User: The target is a Sphingomonas PqqD family protein: MTYLSKMADRLTEAEIDDEIVVMRTDTGEFYSLTGTAAAIWRLIDGTRDRAAVTCALSDEFNGQKASISREVNEFVSELEELGLITHS
The starting nanobody is: QVQLVESGGGLVQAGGSLRLSCTASGYISRTDVMAWYRQAPGKERELVAAIVGDVLTNYADSVKGRFTISRDNTKNTVSLQMDSLKPEDTAVYYCNAEEIKPLRGPGPSFWGQGTQVTVSS

Computed backbone of the complex, before any changes:
């Protein structure tokens, strides 16, 4: 079981007009998260693995768990590639 | 189509101050990045400061503590307060606006024409 955590020491964020804007402080790059992406981002707090995030989203959004799981896995992989999250 | 117009450049003595302003003539979202870049003769264009909304800022190390970026979203204006100016700050300063895309790659980007800042010793 691997918990997802934000790379807090290397990023800063703010919520602006229902979007979450994340900046990597080491590169100065900015990312905007809306809708499902913002919901996933809010659930990444060091206490949930991918399955737990999927479960929490399934309760919030009326959709099939398999489809939500695929979206979560794809998005988490993108966050990892961008250096915005880590596993513990 | 967004057009950006810079103002406030000029000649100033070292240790002095200038305030640059940039106004957009189209829609700029509060979540778009507005930034100042500069280019000295024979050098590559470099980021000076960037701001999203009125809260997230990024500064080049060479200007931290001396320059302050600010943004007025109601007037579509970004400003750069430049204090304790040095001859090394001499450059053409460009206003930039860039749409943040969800992950992967930069969005559309717009540039101003540039305003000259010259710092004499």
């Amino acid at each position: 079981m691997t918990y997802l955590s934000k790379m807090a020491d290397r990023l800063t964020e703010a919520e602006i007009d229902d979007e979450i804007v994340v900046m990597r402080t080491d590169t100065g790059e900015f990312y905007s998260l809306t809708g499902t992406a913002a919901a996933i981002w809010r659930l990444i707090d060091g206490t949930r693995d991918r399955a737990a995030v999927t479960c929490a989203l399934s309760d919030e959004f009326n959709g099939q768990k398999a489809s939500i799981s695929r979206e979560v896995n794809e998005f988490v992989s993108e966050l990892e590639e961008l250096g915005l999250i880590t596993h513990s | 189509q967004v057009q950006l117009v810079e103002s406030g450049g000029g000649l100033v003595q070292a240790g002095g101050s200038l305030r640059l302003s940039c106004t957009a003539s189209g829609y700029i979202s509060r979540t778009d990045v507005m930034a100042w870049y500069r280019q000295a003769p024979g050098k590559e264009r470099e980021l000076v400061a960037a701001i999203v909304g009125d809260v997230l800022t990024n500064y080049a190390d060479s200007v931290k503590g001396r320059f302050t970026i600010s943004r007025d979203n109601t007037k579509n204006t970004v400003s750069l307060q430049m204090d304790s100016l040095k001859p090394e700050d001499t450059a053409v300063y460009y206003c930039n606006a860039e749409e943040i895309k969800p992950l992967r790659g930069p969005g559309p980007s717009f540039w101003g024409q540039g305003t000259q800042v010259t710092v004499s010793s």
Where do they meet?

Model: Every structure and binding effect here is a computational prediction, not a measurement. With each chain numbered sequentially, the binder's CDR1 and CDR2 cover target strands around I16, V21 and F30, beside acidic D17 and E19. CDR3 reaches target Y31, S32 and the helix bearing F75.

User: Would N58->F be a step backward for this binder?

Model: No, a predicted step forward. In CDR2, N58 only grazes target M23 and G28, whereas phenylalanine rests against both, plus T25 and T27. Its broad ring probably covers this patch better. Binder R104 also gains a salt bridge to target E78. This variant becomes the parent sequence.

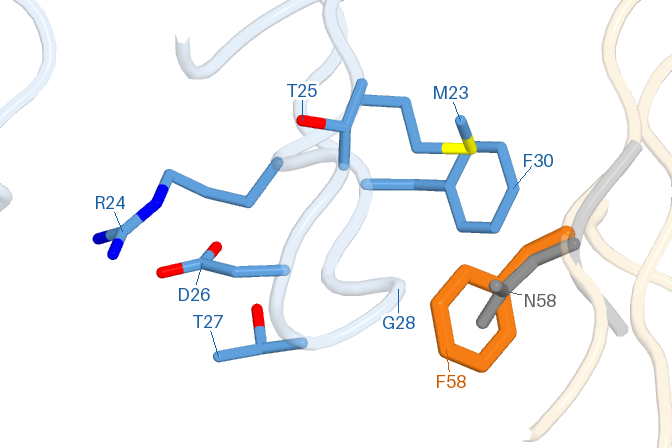
N58->F beside target M23, T25, T27 and G28, with the old side chain gray, the new orange and target residues blue. These views use one predicted model apiece and draw its polar contacts as dashes; some don't hold up in repeat predictions, and the text doesn't count them.

User: Do V33->I and F58->W leave the target bound more firmly than the parent sequence does?

Model: No, about as firmly, by prediction. CDR1 residue 33 still touches target F30. Tryptophan keeps phenylalanine's contacts and hydrogen-bonds to the target's T25 backbone, suggesting that either ring fits. Neither mutation is kept.

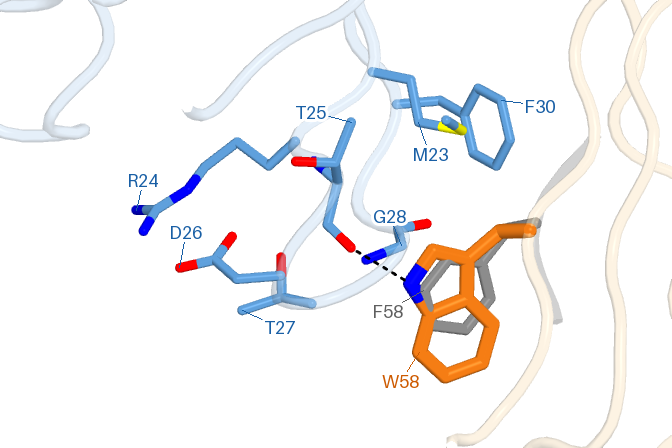
F58->W beside target M23, T25, T27 and G28.

User: Evaluate the effect of V33->A, E99->R, K101->E and P102->L on affinity.

Model: Predicted affinity increases. In CDR3, E99 has no stable contact, but R99 forms a salt bridge with target E19 and a hydrogen bond with S32. Binder K101 and P102 merely brush target S32. Now E101 hydrogen-bonds to target T34, and L102 nestles among target Y31, L33, F75, E78 and L82, a largely hydrophobic pocket. The backbones of binder I100 and L102 pair with target S32, while A33 still touches target F30. All four mutations carry forward, sharing the credit.

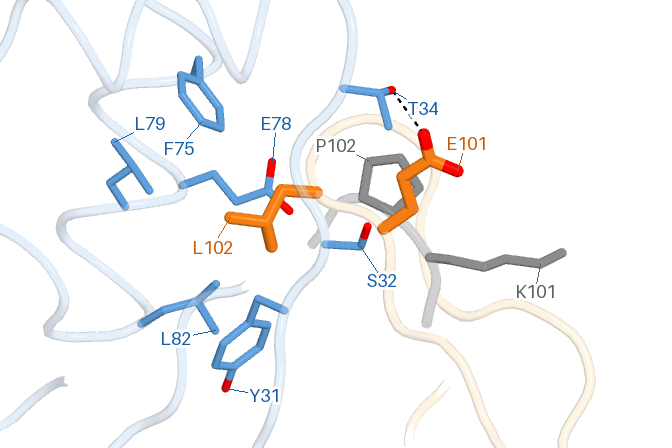
P102->L and K101->E near target Y31, S32, T34 and F75.

User: How does a variant with F58->N and E101->K fare against the parent sequence?

Model: It is predicted to fare far worse, and is dropped. It removes the ring lying on target M23, T27 and G28 and the glutamate bonded to T34. No reliable binding arrangement emerges, so the new contacts are unknown.

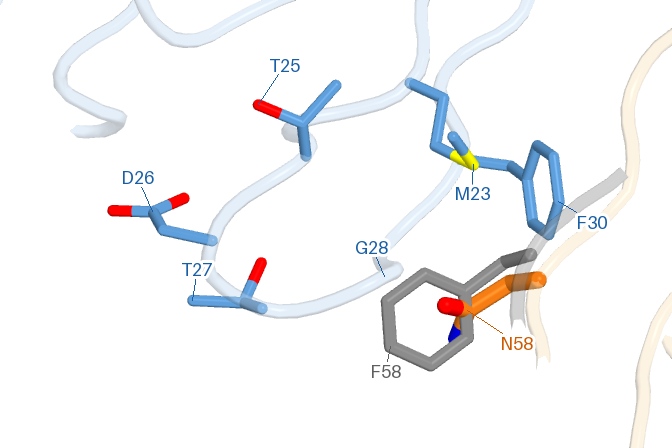
F58->N near target M23, T27 and G28.

User: Would F58->L alone be a step backward?

Model: Yes, predicted binding worsens greatly, and the binder cannot be placed with confidence. Leucine is hydrophobic too, so the target's M23, T27 and G28 patch seems to favor a flat aromatic face specifically. F58 stays.

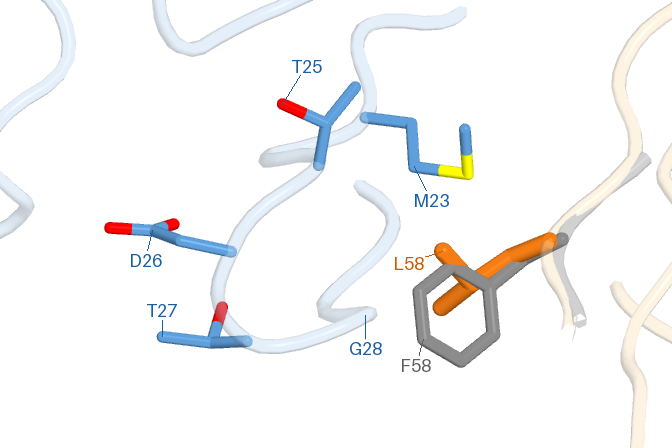
F58->L near target M23, T27 and G28.

User: Does R99->I leave the target bound more firmly?

Model: No, far less firmly in the prediction. Isoleucine cannot replace arginine's bonds to target E19 and S32, and its CDR3 neighbors lose their hydrogen bonds to target S32 and T34. R99 probably positions the whole loop, and it stays.

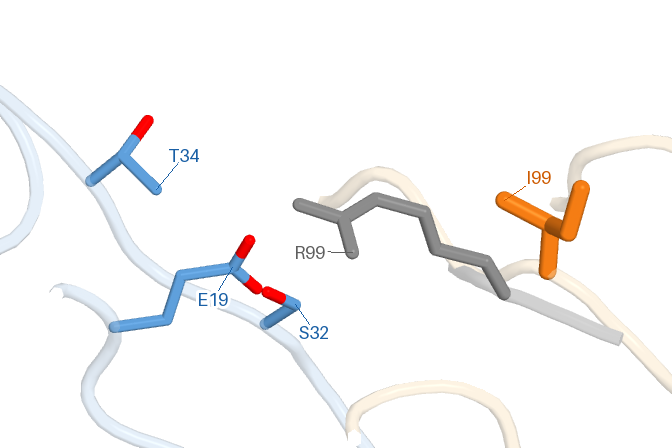
R99->I near target E19, S32 and T34.

User: Evaluate the effect of R30->N, A50->V, R99->K and L103->R.

Model: No discernible effect on affinity is predicted. In CDR1, N30 trades a salt bridge to target D17 for a hydrogen bond, while CDR2 residue 50 shifts from target F30 to M23. K99 preserves the bridge to target E19, suggesting that positive charge matters there. R103 loses leucine's contact with target A37 but keeps F75 and pairs with acidic E74 and E78. The parent sequence stands.

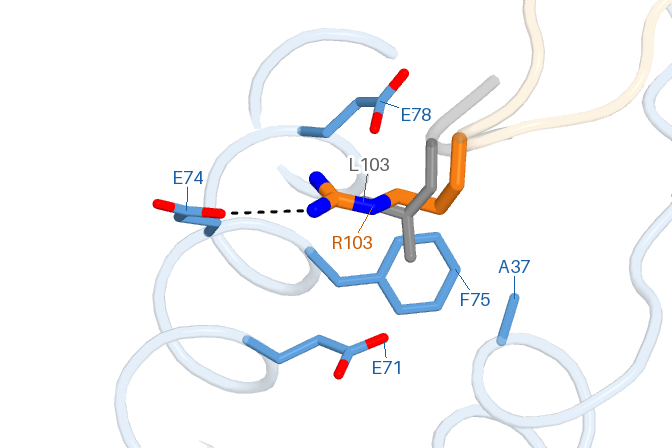
L103->R near target E74, F75 and E78.

User: How does the trial of T57->S and L102->T fare?

Model: Worse, by prediction. CDR2 residue 57 skims target M23 either way, but small, polar T102 loses leucine's hold on the pocket around target Y31 and F75, the likelier cause. The binder's R99 salt bridge and I100 backbone bond also disappear. Neither mutation is kept.

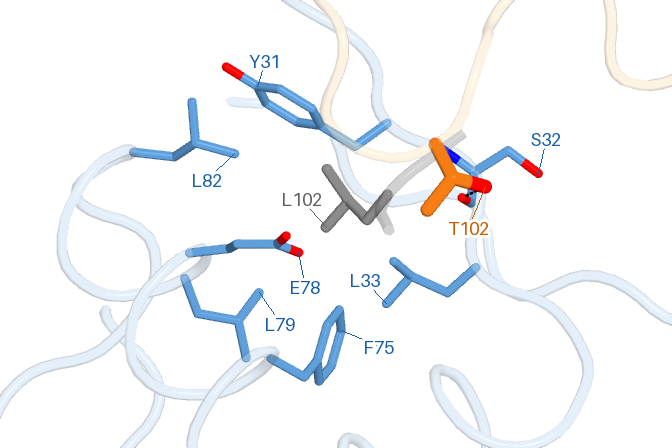
L102->T near target Y31, L33, F75 and L82.

User: Would A33->V with E101->H be a step backward?

Model: Yes, predicted binding worsens. Binder residue 33 still meets target F30, but H101 loses the hydrogen bond to target T34 and only grazes S32. The binder's R99 bridge and I100 backbone bond go too, hinting that CDR3's contacts depend on one another. Both mutations are dropped.

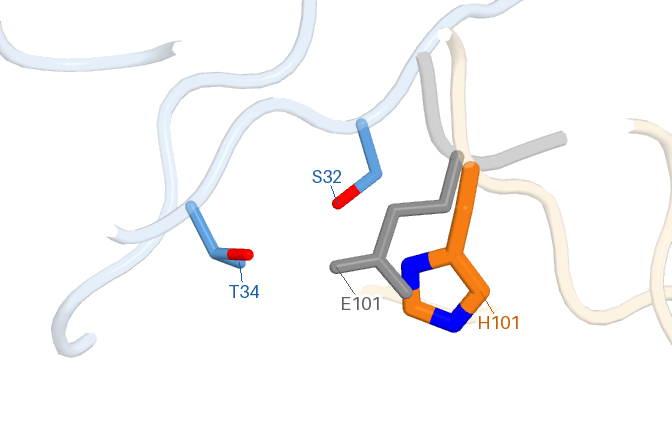
E101->H near target S32 and T34.

User: I'm curious whether T31->V, V52->L, T57->K and L102->V leave the target bound more firmly.

Model: No, far less firmly, as modelled. Valine at CDR1 position 31 lacks threonine's hydroxyl for bonding to target E19, and at 102 it may reach the pocket poorly. Binder V52, against target V21 and F30, becomes bulkier, while peripheral T57 gains a charge. Without a trustworthy complex the cause is unresolved, and none is kept.

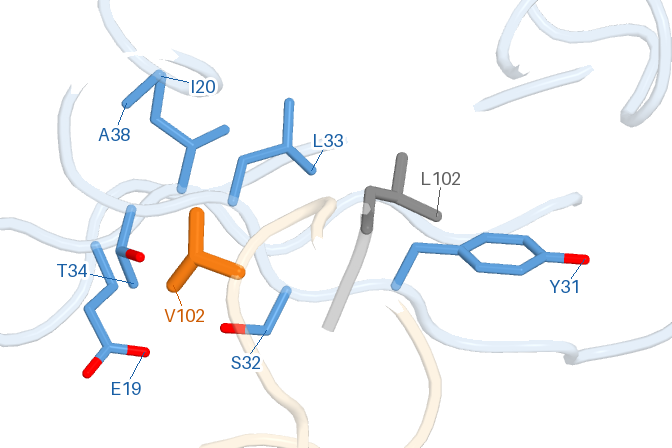
L102->V, with the variant overlaid on the parent's pose, near target Y31, S32 and L33.

User: Evaluate the effect of R30->S on affinity.

Model: Predicted affinity is essentially unchanged. Arginine lies against target I16 and forms a salt bridge with D17, whereas serine just hydrogen-bonds to D17. A neutral polar group apparently suffices. The parent sequence keeps R30.

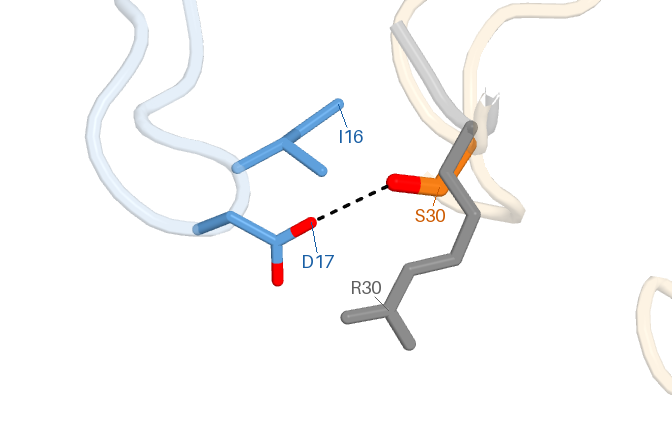
R30->S near target I16 and D17.

User: How does the variant with T31->K and L56->F fare?

Model: Far worse in the prediction, with no dependable placement. Binder T31 fits among target I16, E19 and V21, and CDR2's L56 against target A14, V21 and F30. Larger side chains may crowd these spots, though this trial cannot separate them. Both mutations are discarded.

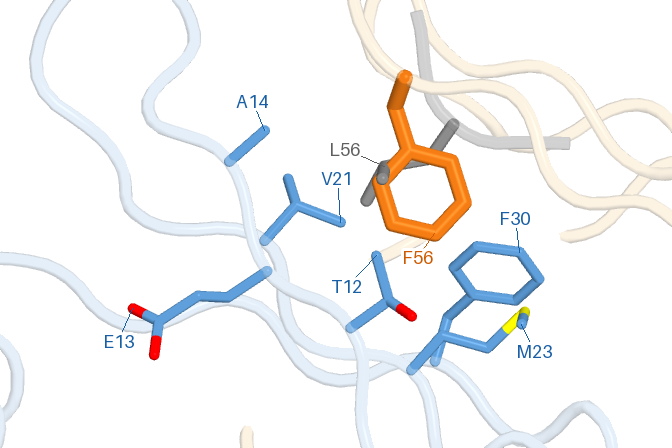
L56->F near target A14, V21 and F30.

User: Would T31->F with L102->F set the binder back?

Model: Yes, predicted binding worsens sharply, leaving the arrangement uncertain. One ring replaces the threonine bonded to target E19, and the other may be too bulky for leucine's pocket beside target F75. Either could be responsible, and neither is kept.

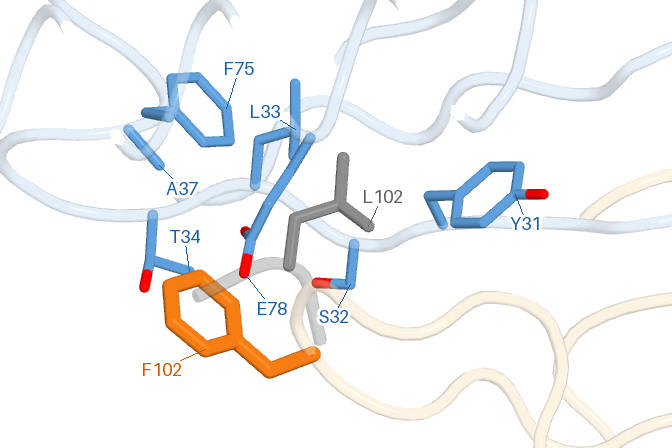
L102->F near target Y31, L33 and F75.

User: Do R30->N and V52->S leave the target bound more firmly?

Model: Yes, more firmly, by prediction. N30 hydrogen-bonds to target D17, giving up the salt bridge and I16 contact. In CDR2, S52 keeps target F30 but loses V21. Binder L56 gains target T12, and L103 gains target E74, so smaller residues may let the binder settle differently. Both mutations join the parent sequence.

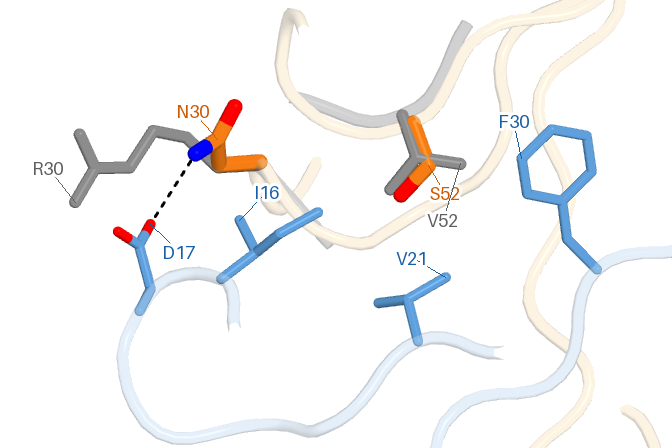
V52->S and R30->N near target I16, D17, V21 and F30.

User: Evaluate the effect of V55->I and S109->D.

Model: Computed affinity shows no discernible change. Either hydrophobic residue at CDR2 position 55 touches target I16, and CDR3 residue 109 makes no lasting contact before or after. Neither mutation is adopted.

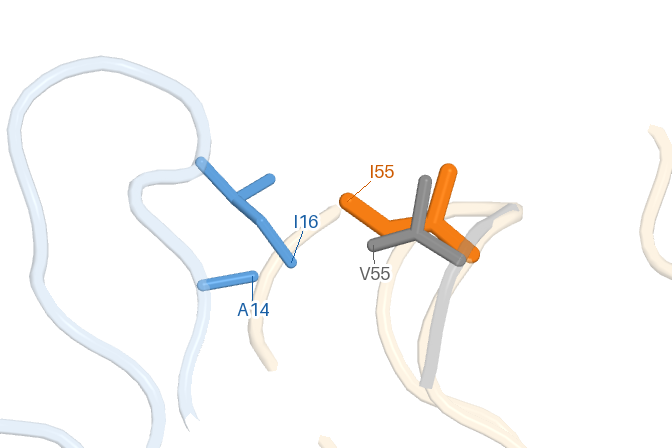
V55->I near target A14 and I16.

User: How does the trial of D32->S and P108->Y fare?

Model: It is predicted to fare better, and both mutations are kept. Neither CDR1 position 32 nor CDR3 position 108 holds a stable contact before or after, so direct contacts do not explain this. The effect may be indirect, since binder L102 gains packing against target L82, and L103 against target T36.

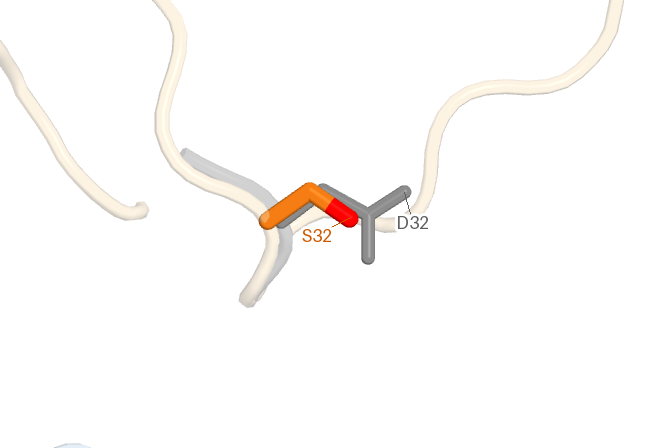
D32->S, with no target residue close enough to draw.

User: Which design is best overall?

Model: This one, predicted to bind far better than the start: QVQLVESGGGLVQAGGSLRLSCTASGYISNTSAMAWYRQAPGKERELVAAISGDVLTFYADSVKGRFTISRDNTKNTVSLQMDSLKPEDTAVYYCNAERIELLRGPGYSFWGQGTQVTVSS

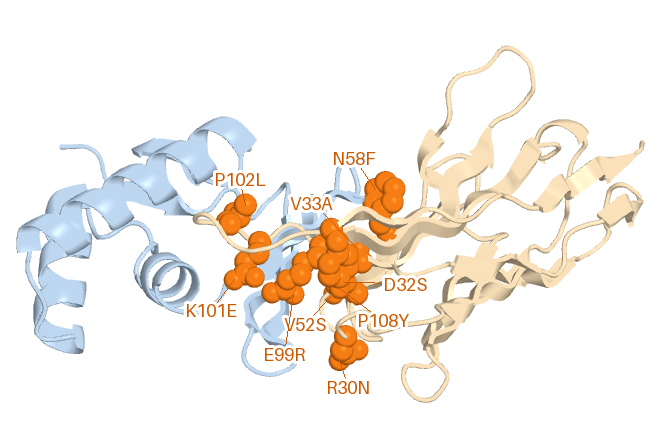
The final complex, target pale blue and binder pale orange, with side chains that differ from the start as orange spheres.

User: What does this target want from a binder?

Model: The predictions favor an aromatic ring at binder position 58, over target T27 and G28, and a positive charge at 99, facing target E19. Single mutations support both.

Combined mutations point to leucine at 102 in the pocket by target Y31 and F75, glutamate at 101 for target T34, and backbone pairing with target S32. They also favor keeping binder T31 and L56 against the strands, with small residues at 33 and 52. Binder position 30 accepts several polar partners for target D17.

The predictions argue against nonaromatic residues at 58, an uncharged hydrophobe at 99 and, less certainly, extra bulk at 31 or 56 or replacing L102.